# Editing a minibinder against a mannitol/fructose-specific IIA domain

The starting design was an 81-residue minibinder that laid three helices against a phosphotransferase system mannitol/fructose-specific IIA domain from Vibrionales.

Target: MITQLTNVNLINNNLQANNKKELFEELAGMLFENNRISSKEAFLADIEIRESQSITSMDGIAYPHSKSKAVTEPAIAVGVKREGIEYGDEDGINPTVFFMIASPDNKGGIEL

Starting design: EEEEEEEEGMSEEVEIMIEMIDELLDYLEELLFEVMGKDEDPEERERIRRIFERARRRFRRRIAGHGDRDIFEDFMDILEN

Predicted complex (target, then binder):
Amino acid sequence: MITQLTNVNLINNNLQANNKKELFEELAGMLFENNRISSKEAFLADIEIRESQSITSMDGIAYPHSKSKAVTEPAIAVGVKREGIEYGDEDGINPTVFFMIASPDNKGGIEL
Amino acid sequence: EEEEEEEEGMSEEVEIMIEMIDELLDYLEELLFEVMGKDEDPEERERIRRIFERARRRFRRRIAGHGDRDIFEDFMDILEN
């Protein structure tokens, strides 16, 4: 159950991203390469819409997340950028650990 | 007196949700350390451990009192799958 949401292939402890846009692209790329989303562009658009509503960072961690029709399997991608990435929150603390949470849009017990 | 039992009972559903999030965070931390490997700088490992501990404390506080409910709902949605 929890082991289905993520695995070592969805974890990158050395992100190459240098800004928030590149961060979302790098994490969504991991989800796409691991068959968790059907379209990086569609998922990223939904992530951007959700993030525009409120900034998802807290105490050095950020949680970019969205429900999206592009999500084919629920998943969490984890990344670390030791230097931190400017994320735009009021604290001015640049998060260094990121959980990108991909959630299916039509959940509700459909599979069972 | 009996007041302590009612406080404990009122938070029981919240405690279960906190335990589920704690298990998820423990699993994520374990996997992250596996990816980092044995050769990673000990200071970086300790930094990551402290970040995860802060995350657990923050989720406990947010769920129990002033929680950010939409992050919690997203976690619960994917855990139910």

Helix 1 rested on the target's N-terminal region and its V80 and F99. Helix 2 ran from target R82 to M58 and Y63, while helix 3 covered target H65, I76 and I101. All structures and effects on binding here were computed, not measured. Each trial was compared with the parent sequence, the best design up to that point.

## Trial 1: L32→E, I71→D, N81→D

These edits were predicted to be highly detrimental to binding. L32, in helix 1, had packed against target I11, N13 and V80, while I71 and N81 made only glancing contacts. The variant could not be placed confidently, perhaps because a carboxylate is costly to bury beside nonpolar side chains.

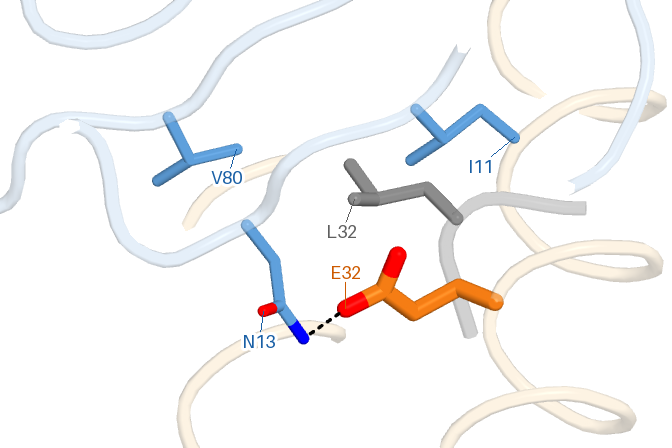
L32→E beside target I11, N13 and V80, with the old side chain gray, the new one orange and target residues blue. Each close-up shows one of several predicted models, with close polar atoms joined by dashes; the text follows the consensus of the predictions, so the two can differ.

## Trial 2: I51→Y, I78→L

Against the parent sequence, this variant lost heavily on predicted affinity. In helix 2, Y51 kept target I61 but lost V97. In helix 3, L78 gave up target I76 and I101. Helix 1 also shed contacts, suggesting that shape mattered as well as hydrophobicity.

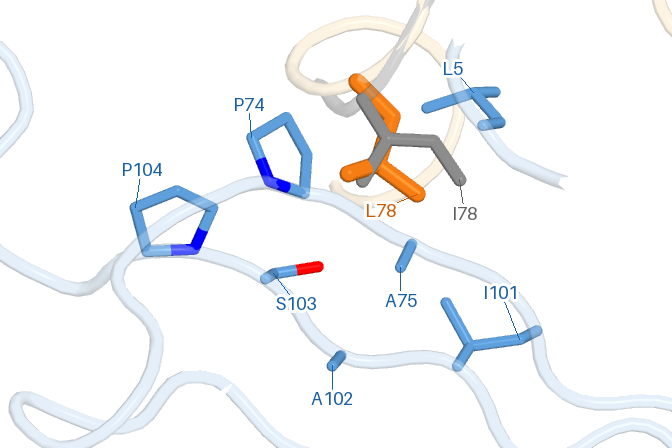
I78→L near target L5, P74, I101 and S103.

## Trial 3: L32→H, R47→N, D77→Q

One would expect this variant to bind much more weakly. The edits replaced L32's nonpolar side chain, R47's hydrogen bond donor to target T96 and D77's charge opposite target K67. No reliable pose emerged, again with a polar residue at 32.

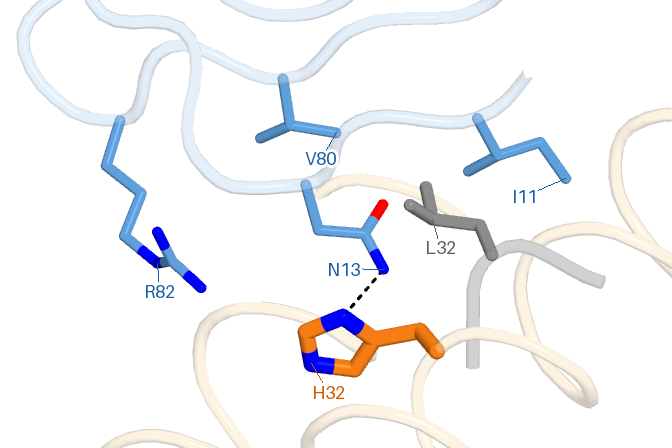
L32→H near target I11, N13, V80 and R82.

## Trial 4: L24→P, F59→R

For binding, this pair was computed to be neutral. P24 left target I76, and R59 lost the phenylalanine's contact with target Y63. Proline usually strains helices, but new packing by L28 on target I2 and F72 on target Y63 may have compensated. The parent sequence stayed.

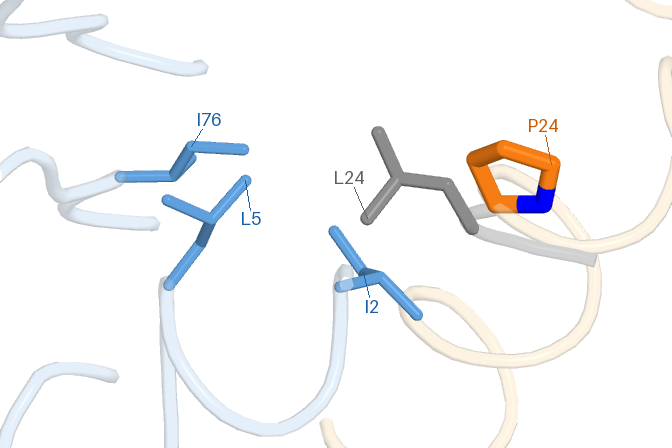
L24→P near target I2, L5 and I76.

## Trial 5: I48→F, I78→V, L79→F

This variant lost on modelled affinity. F48 added target R82 and V97 to its V80 contact, and F79 settled against target I2 and L5. However, the shorter V78 kept only target L5 and I101, and L32 and E44 lost packing. The added aromatic contacts apparently did not cover those losses.

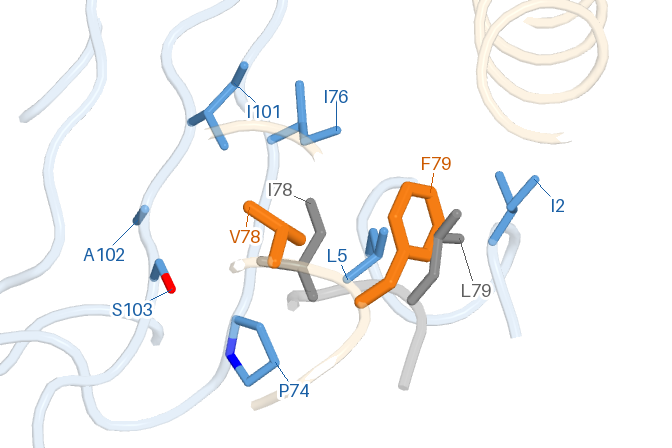
I78→V and L79→F near target I2, L5, I76 and I101.

## Trial 6: E23→R, D41→N, E44→A

Far weaker binding would be expected here. Position 23 still only grazed target I2, but D41, in a loop, and E44, in helix 2, both lost salt bridges to target R82. Leaving that arginine without its acidic partners probably outweighed a new bridge from D68 to target R50.

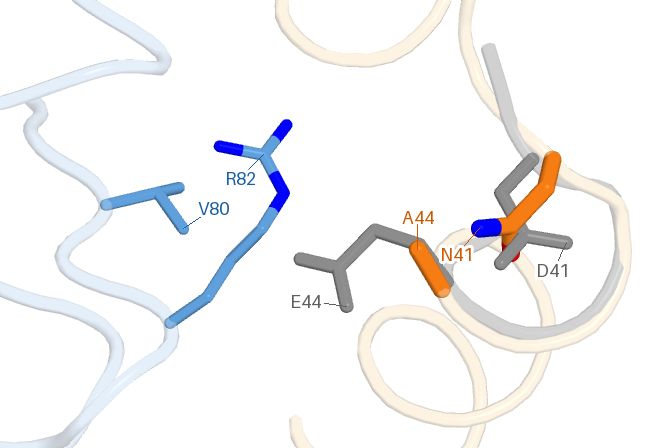
E44→A and D41→N near target V80 and R82.

## Trial 7: L25→Q, E40→D, D70→Q

These edits were predicted to be detrimental. Polar Q25 no longer packed on target F99, and uncharged Q70 lost the salt bridge to target R50. Either could have contributed, whereas E40 had hardly touched the target.

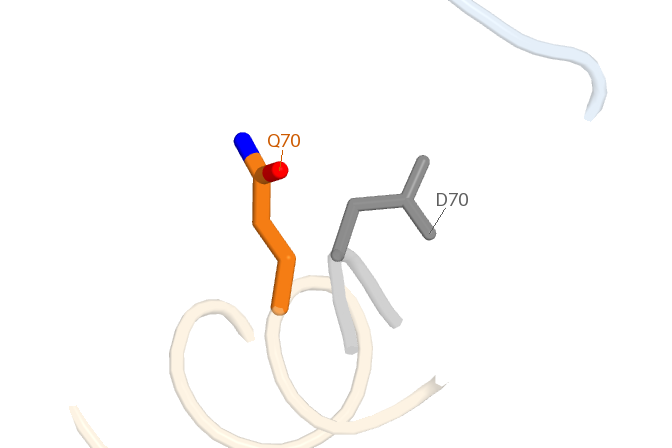
D70→Q with the old binder laid onto the new pose, and no target residue close enough to draw.

## Trial 8: L25→Y, L28→V, I51→Y

The parent sequence beat this variant on computed affinity. Y25 kept target F99 and hydrogen-bonded to Y63, while V28 exchanged target T6 for V78. Y51 only brushed the target, and R47 and I48 lost contacts nearby, hinting that the ring fitted poorly.

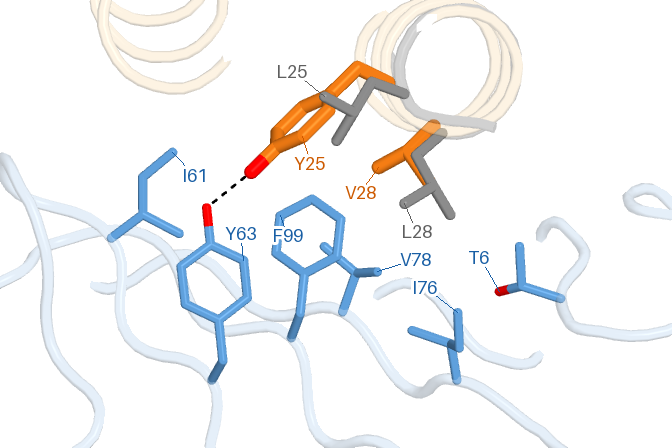
L28→V and L25→Y near target T6, Y63, V78 and F99.

## Trial 9: L31→F, V35→W, E44→K

One would expect much weaker binding from this variant, which had no dependable pose. L31 and V35 had fitted against the target loop spanning T6 to N13, where large rings may have been crowded. K44 also put a positive charge where glutamate had paired with target R82.

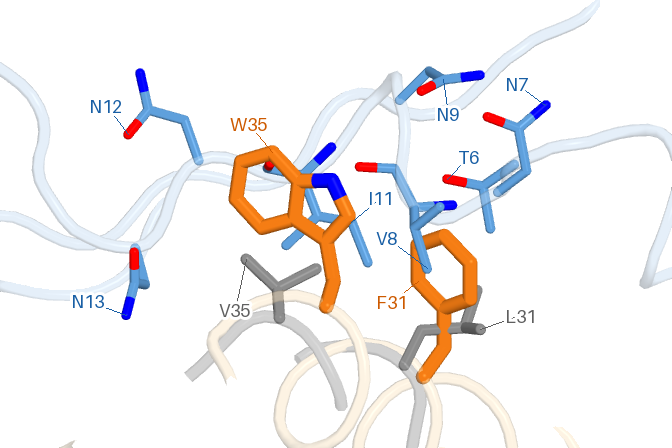
L31→F and V35→W, laid onto the earlier pose, near target T6, V8, I11 and N13.

## Trial 10: L24→M, L28→V, R54→K, F59→Y

Together these edits were neutral for predicted binding and were not kept. M24 retained target I76, V28 again reached target V78, and K54 packed against target D59. Y59 left target Y63. The conservative changes seemed to trade contacts evenly.

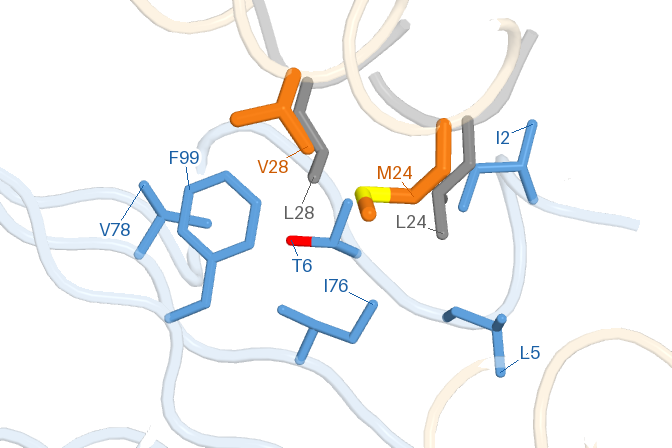
L28→V and L24→M near target T6, I76, V78 and F99.

## Trial 11: L24→V, I51→V, F52→L

This variant tied on modelled affinity, leaving the parent sequence in place. V24 shifted to target I2, V51 shifted to target G60, and L52 kept target F99. Smaller aliphatic residues appeared tolerable, perhaps helped by A55 meeting target I61.

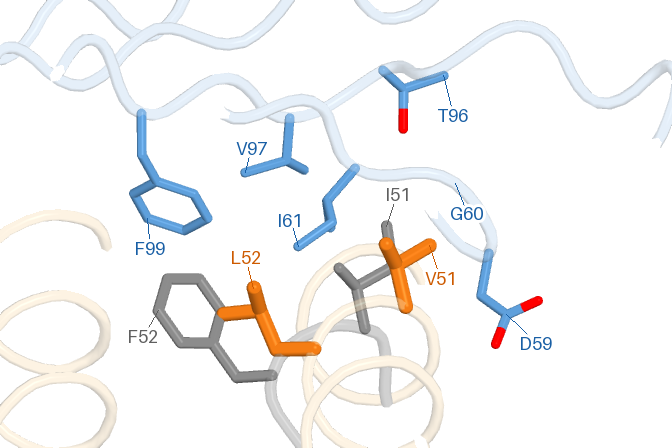
I51→V and F52→L near target G60, I61, V97 and F99.

## Trial 12: L28→I, D77→E

One would expect this variant to bind more tightly, and it became the parent sequence. I28 packed on target V78 instead of T6 and F99, while E77 preserved the salt bridge to target K67. Isoleucine may have suited the strand surface, though valine had also reached V78 in variants that brought no gain. The contacts did not clearly explain the improvement.

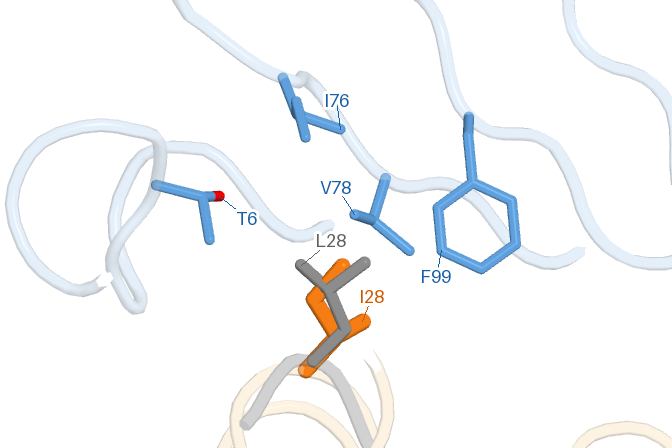
L28→I near target T6, I76, V78 and F99.

## Trial 13: E23→V, E44→R, A55→D, D74→S

These edits were computed to be strongly detrimental, and the pose was uncertain. E23 had been peripheral, but R44 would plausibly repel target R82, and D55 introduced charge near target I61 and Y63. S74 replaced an aspartate that had hydrogen-bonded to target H65.

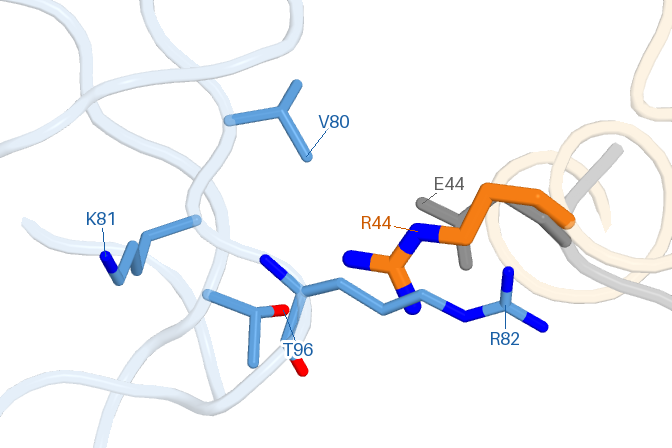
E44→R, laid onto the earlier pose, near target V80, R82 and T96.

## Trial 14: E34→D, R47→V, I51→S

This variant lost by a wide margin on predicted affinity. D34 gave up a faint contact with target V8, and V47 could not hydrogen-bond to target T96. S51 kept target I61 but lost V97, probably offering too little nonpolar surface.

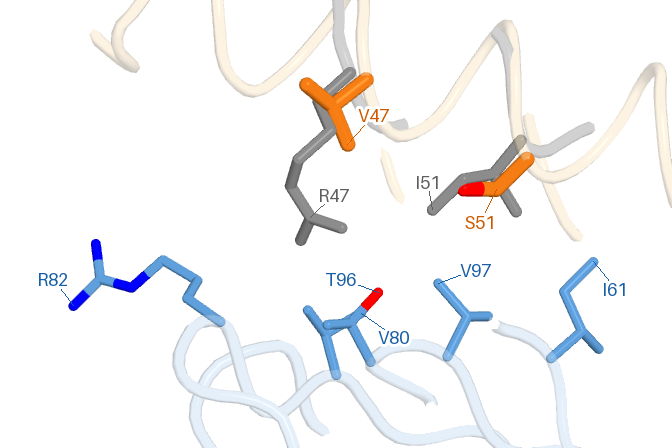
I51→S and R47→V near target I61, T96 and V97.

## Trial 15: M36→L, R58→K, D74→N

Weaker binding would be expected from these edits. L36 kept target N13, K58 kept the salt bridge to target D59, and N74 moved its hydrogen bond from target H65 to S103. With so much preserved, the decline may have reflected lost packing by I48 and I51.

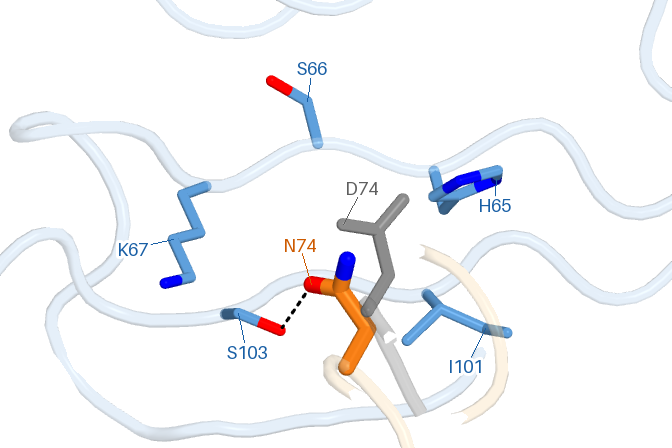
D74→N near target H65, K67 and S103, with the old binder laid onto the new pose.

## Trial 16: L24→V, I51→H, R54→K, I78→L

This set was predicted to be highly detrimental. V24 lost target I76, H51 lost target V97, and L78 moved from target I101 and S103 to L5 and P74. V24 and K54 had each appeared in ties, making positions 51 and 78 the likelier causes.

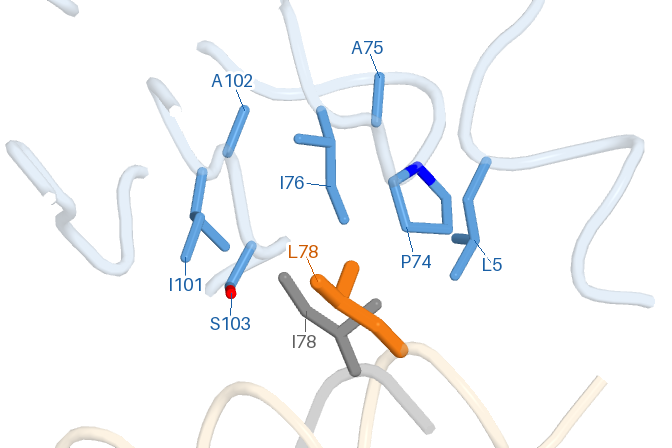
I78→L near target L5, P74, I101 and S103, with the old binder laid onto the new pose.

## Trial 17: I18→V, M20→R, R58→M, D74→M

This variant won on computed affinity, and all four edits were carried forward. V18 and R20 had little or no target contact. Binder M58 surrendered the salt bridge to target D59 but packed on target M58, I61 and Y63. M74 traded its hydrogen bond to target H65 for packing on both H65 and I101. Flexible, nonpolar methionines plausibly suited these patches, though neither was tested alone, and R62, E77 and N81 also gained hydrogen bonds.

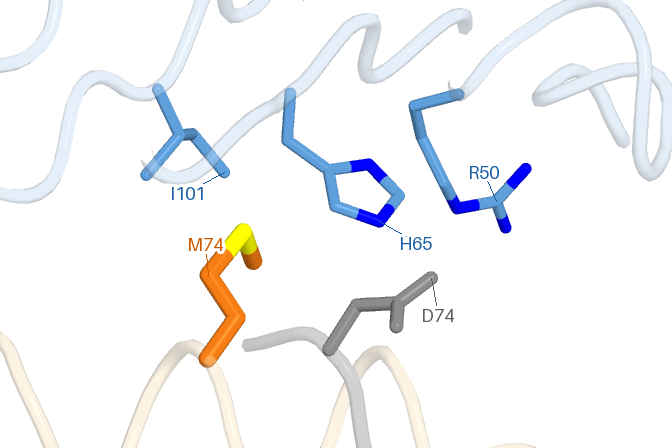
D74→M near target R50, H65 and I101.

## Trial 18: I48→M, I71→L, E77→T

One would expect tighter binding from this variant, which became the parent sequence. M48 still packed on target V80, and L71 on target Y63 and H65. T77 lost the salt bridge to target K67 and the hydrogen bond to S103. The contacts did not account for the gain, but that bridge appeared dispensable here.

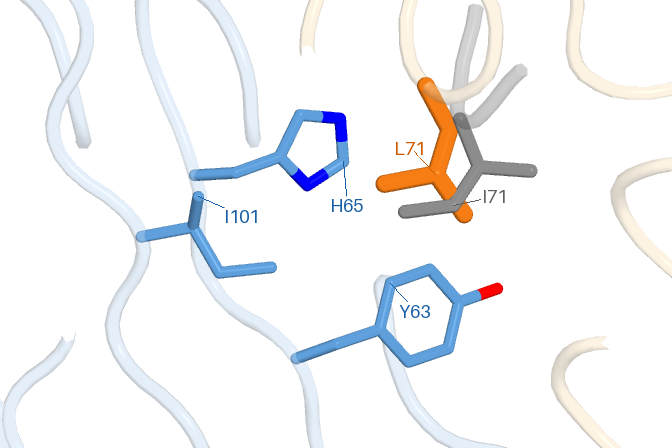
I71→L near target Y63, H65 and I101.

## Trial 19: E5→A, D68→Q, I78→M

These edits were modelled as neutral for binding and were not kept. The loop residues at 5 and 68 made little or no target contact. M78 extended its packing to target A75, I76, I101 and A102, yet broader contact brought no clear benefit.

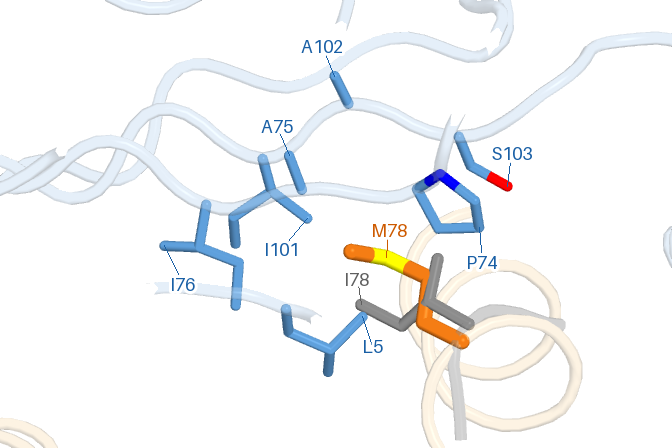
I78→M near target A75, I76, I101 and A102.

## The final design

The best design came from trial 18 and was predicted to bind far better than the start, with a confidently modelled interface. It carried I18→V, M20→R, L28→I, I48→M, R58→M, I71→L, D74→M and D77→T.

Final design: EEEEEEEEGMSEEVEIMVERIDELLDYIEELLFEVMGKDEDPEERERMRRIFERARRMFRRRIAGHGDRDLFEMFMTILEN

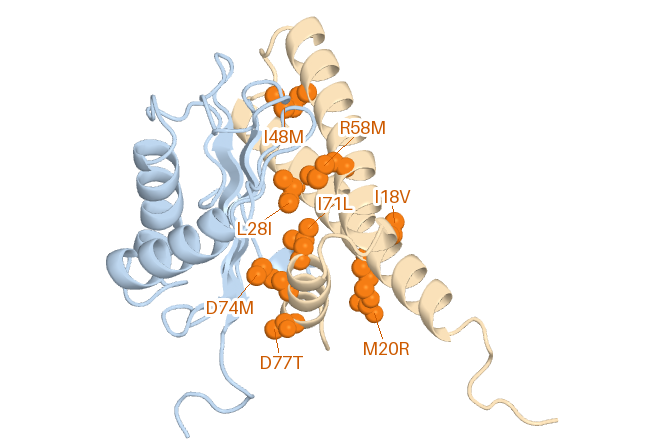
The whole final complex, with the target pale blue, the binder pale orange and side chains that differ from the start as orange spheres.

## What this target wants from a binder

The predictions favored broad nonpolar coverage of the target's strands, though edits always came in groups, leaving individual roles inferred. Binder L25, I28, F52 and F59 surrounded target F99, L32 and M48 covered target V80, and L31 and V35 fitted the target's N-terminal loop. Methionines at binder 58 and 74 suited the patches around target Y63 and H65, with L71 between them.

Position 51 favored isoleucine or valine, and 78 isoleucine or methionine. The acids to preserve were binder E44, opposite target R82, and probably D70, opposite target R50. The starting salt bridges to target D59 and K67 could be given up.

The predictions argued against polar residues at binder 32, rings or serine at 51, leucine or valine at 78, large aromatics together at 31 and 35, and positive charge at 44.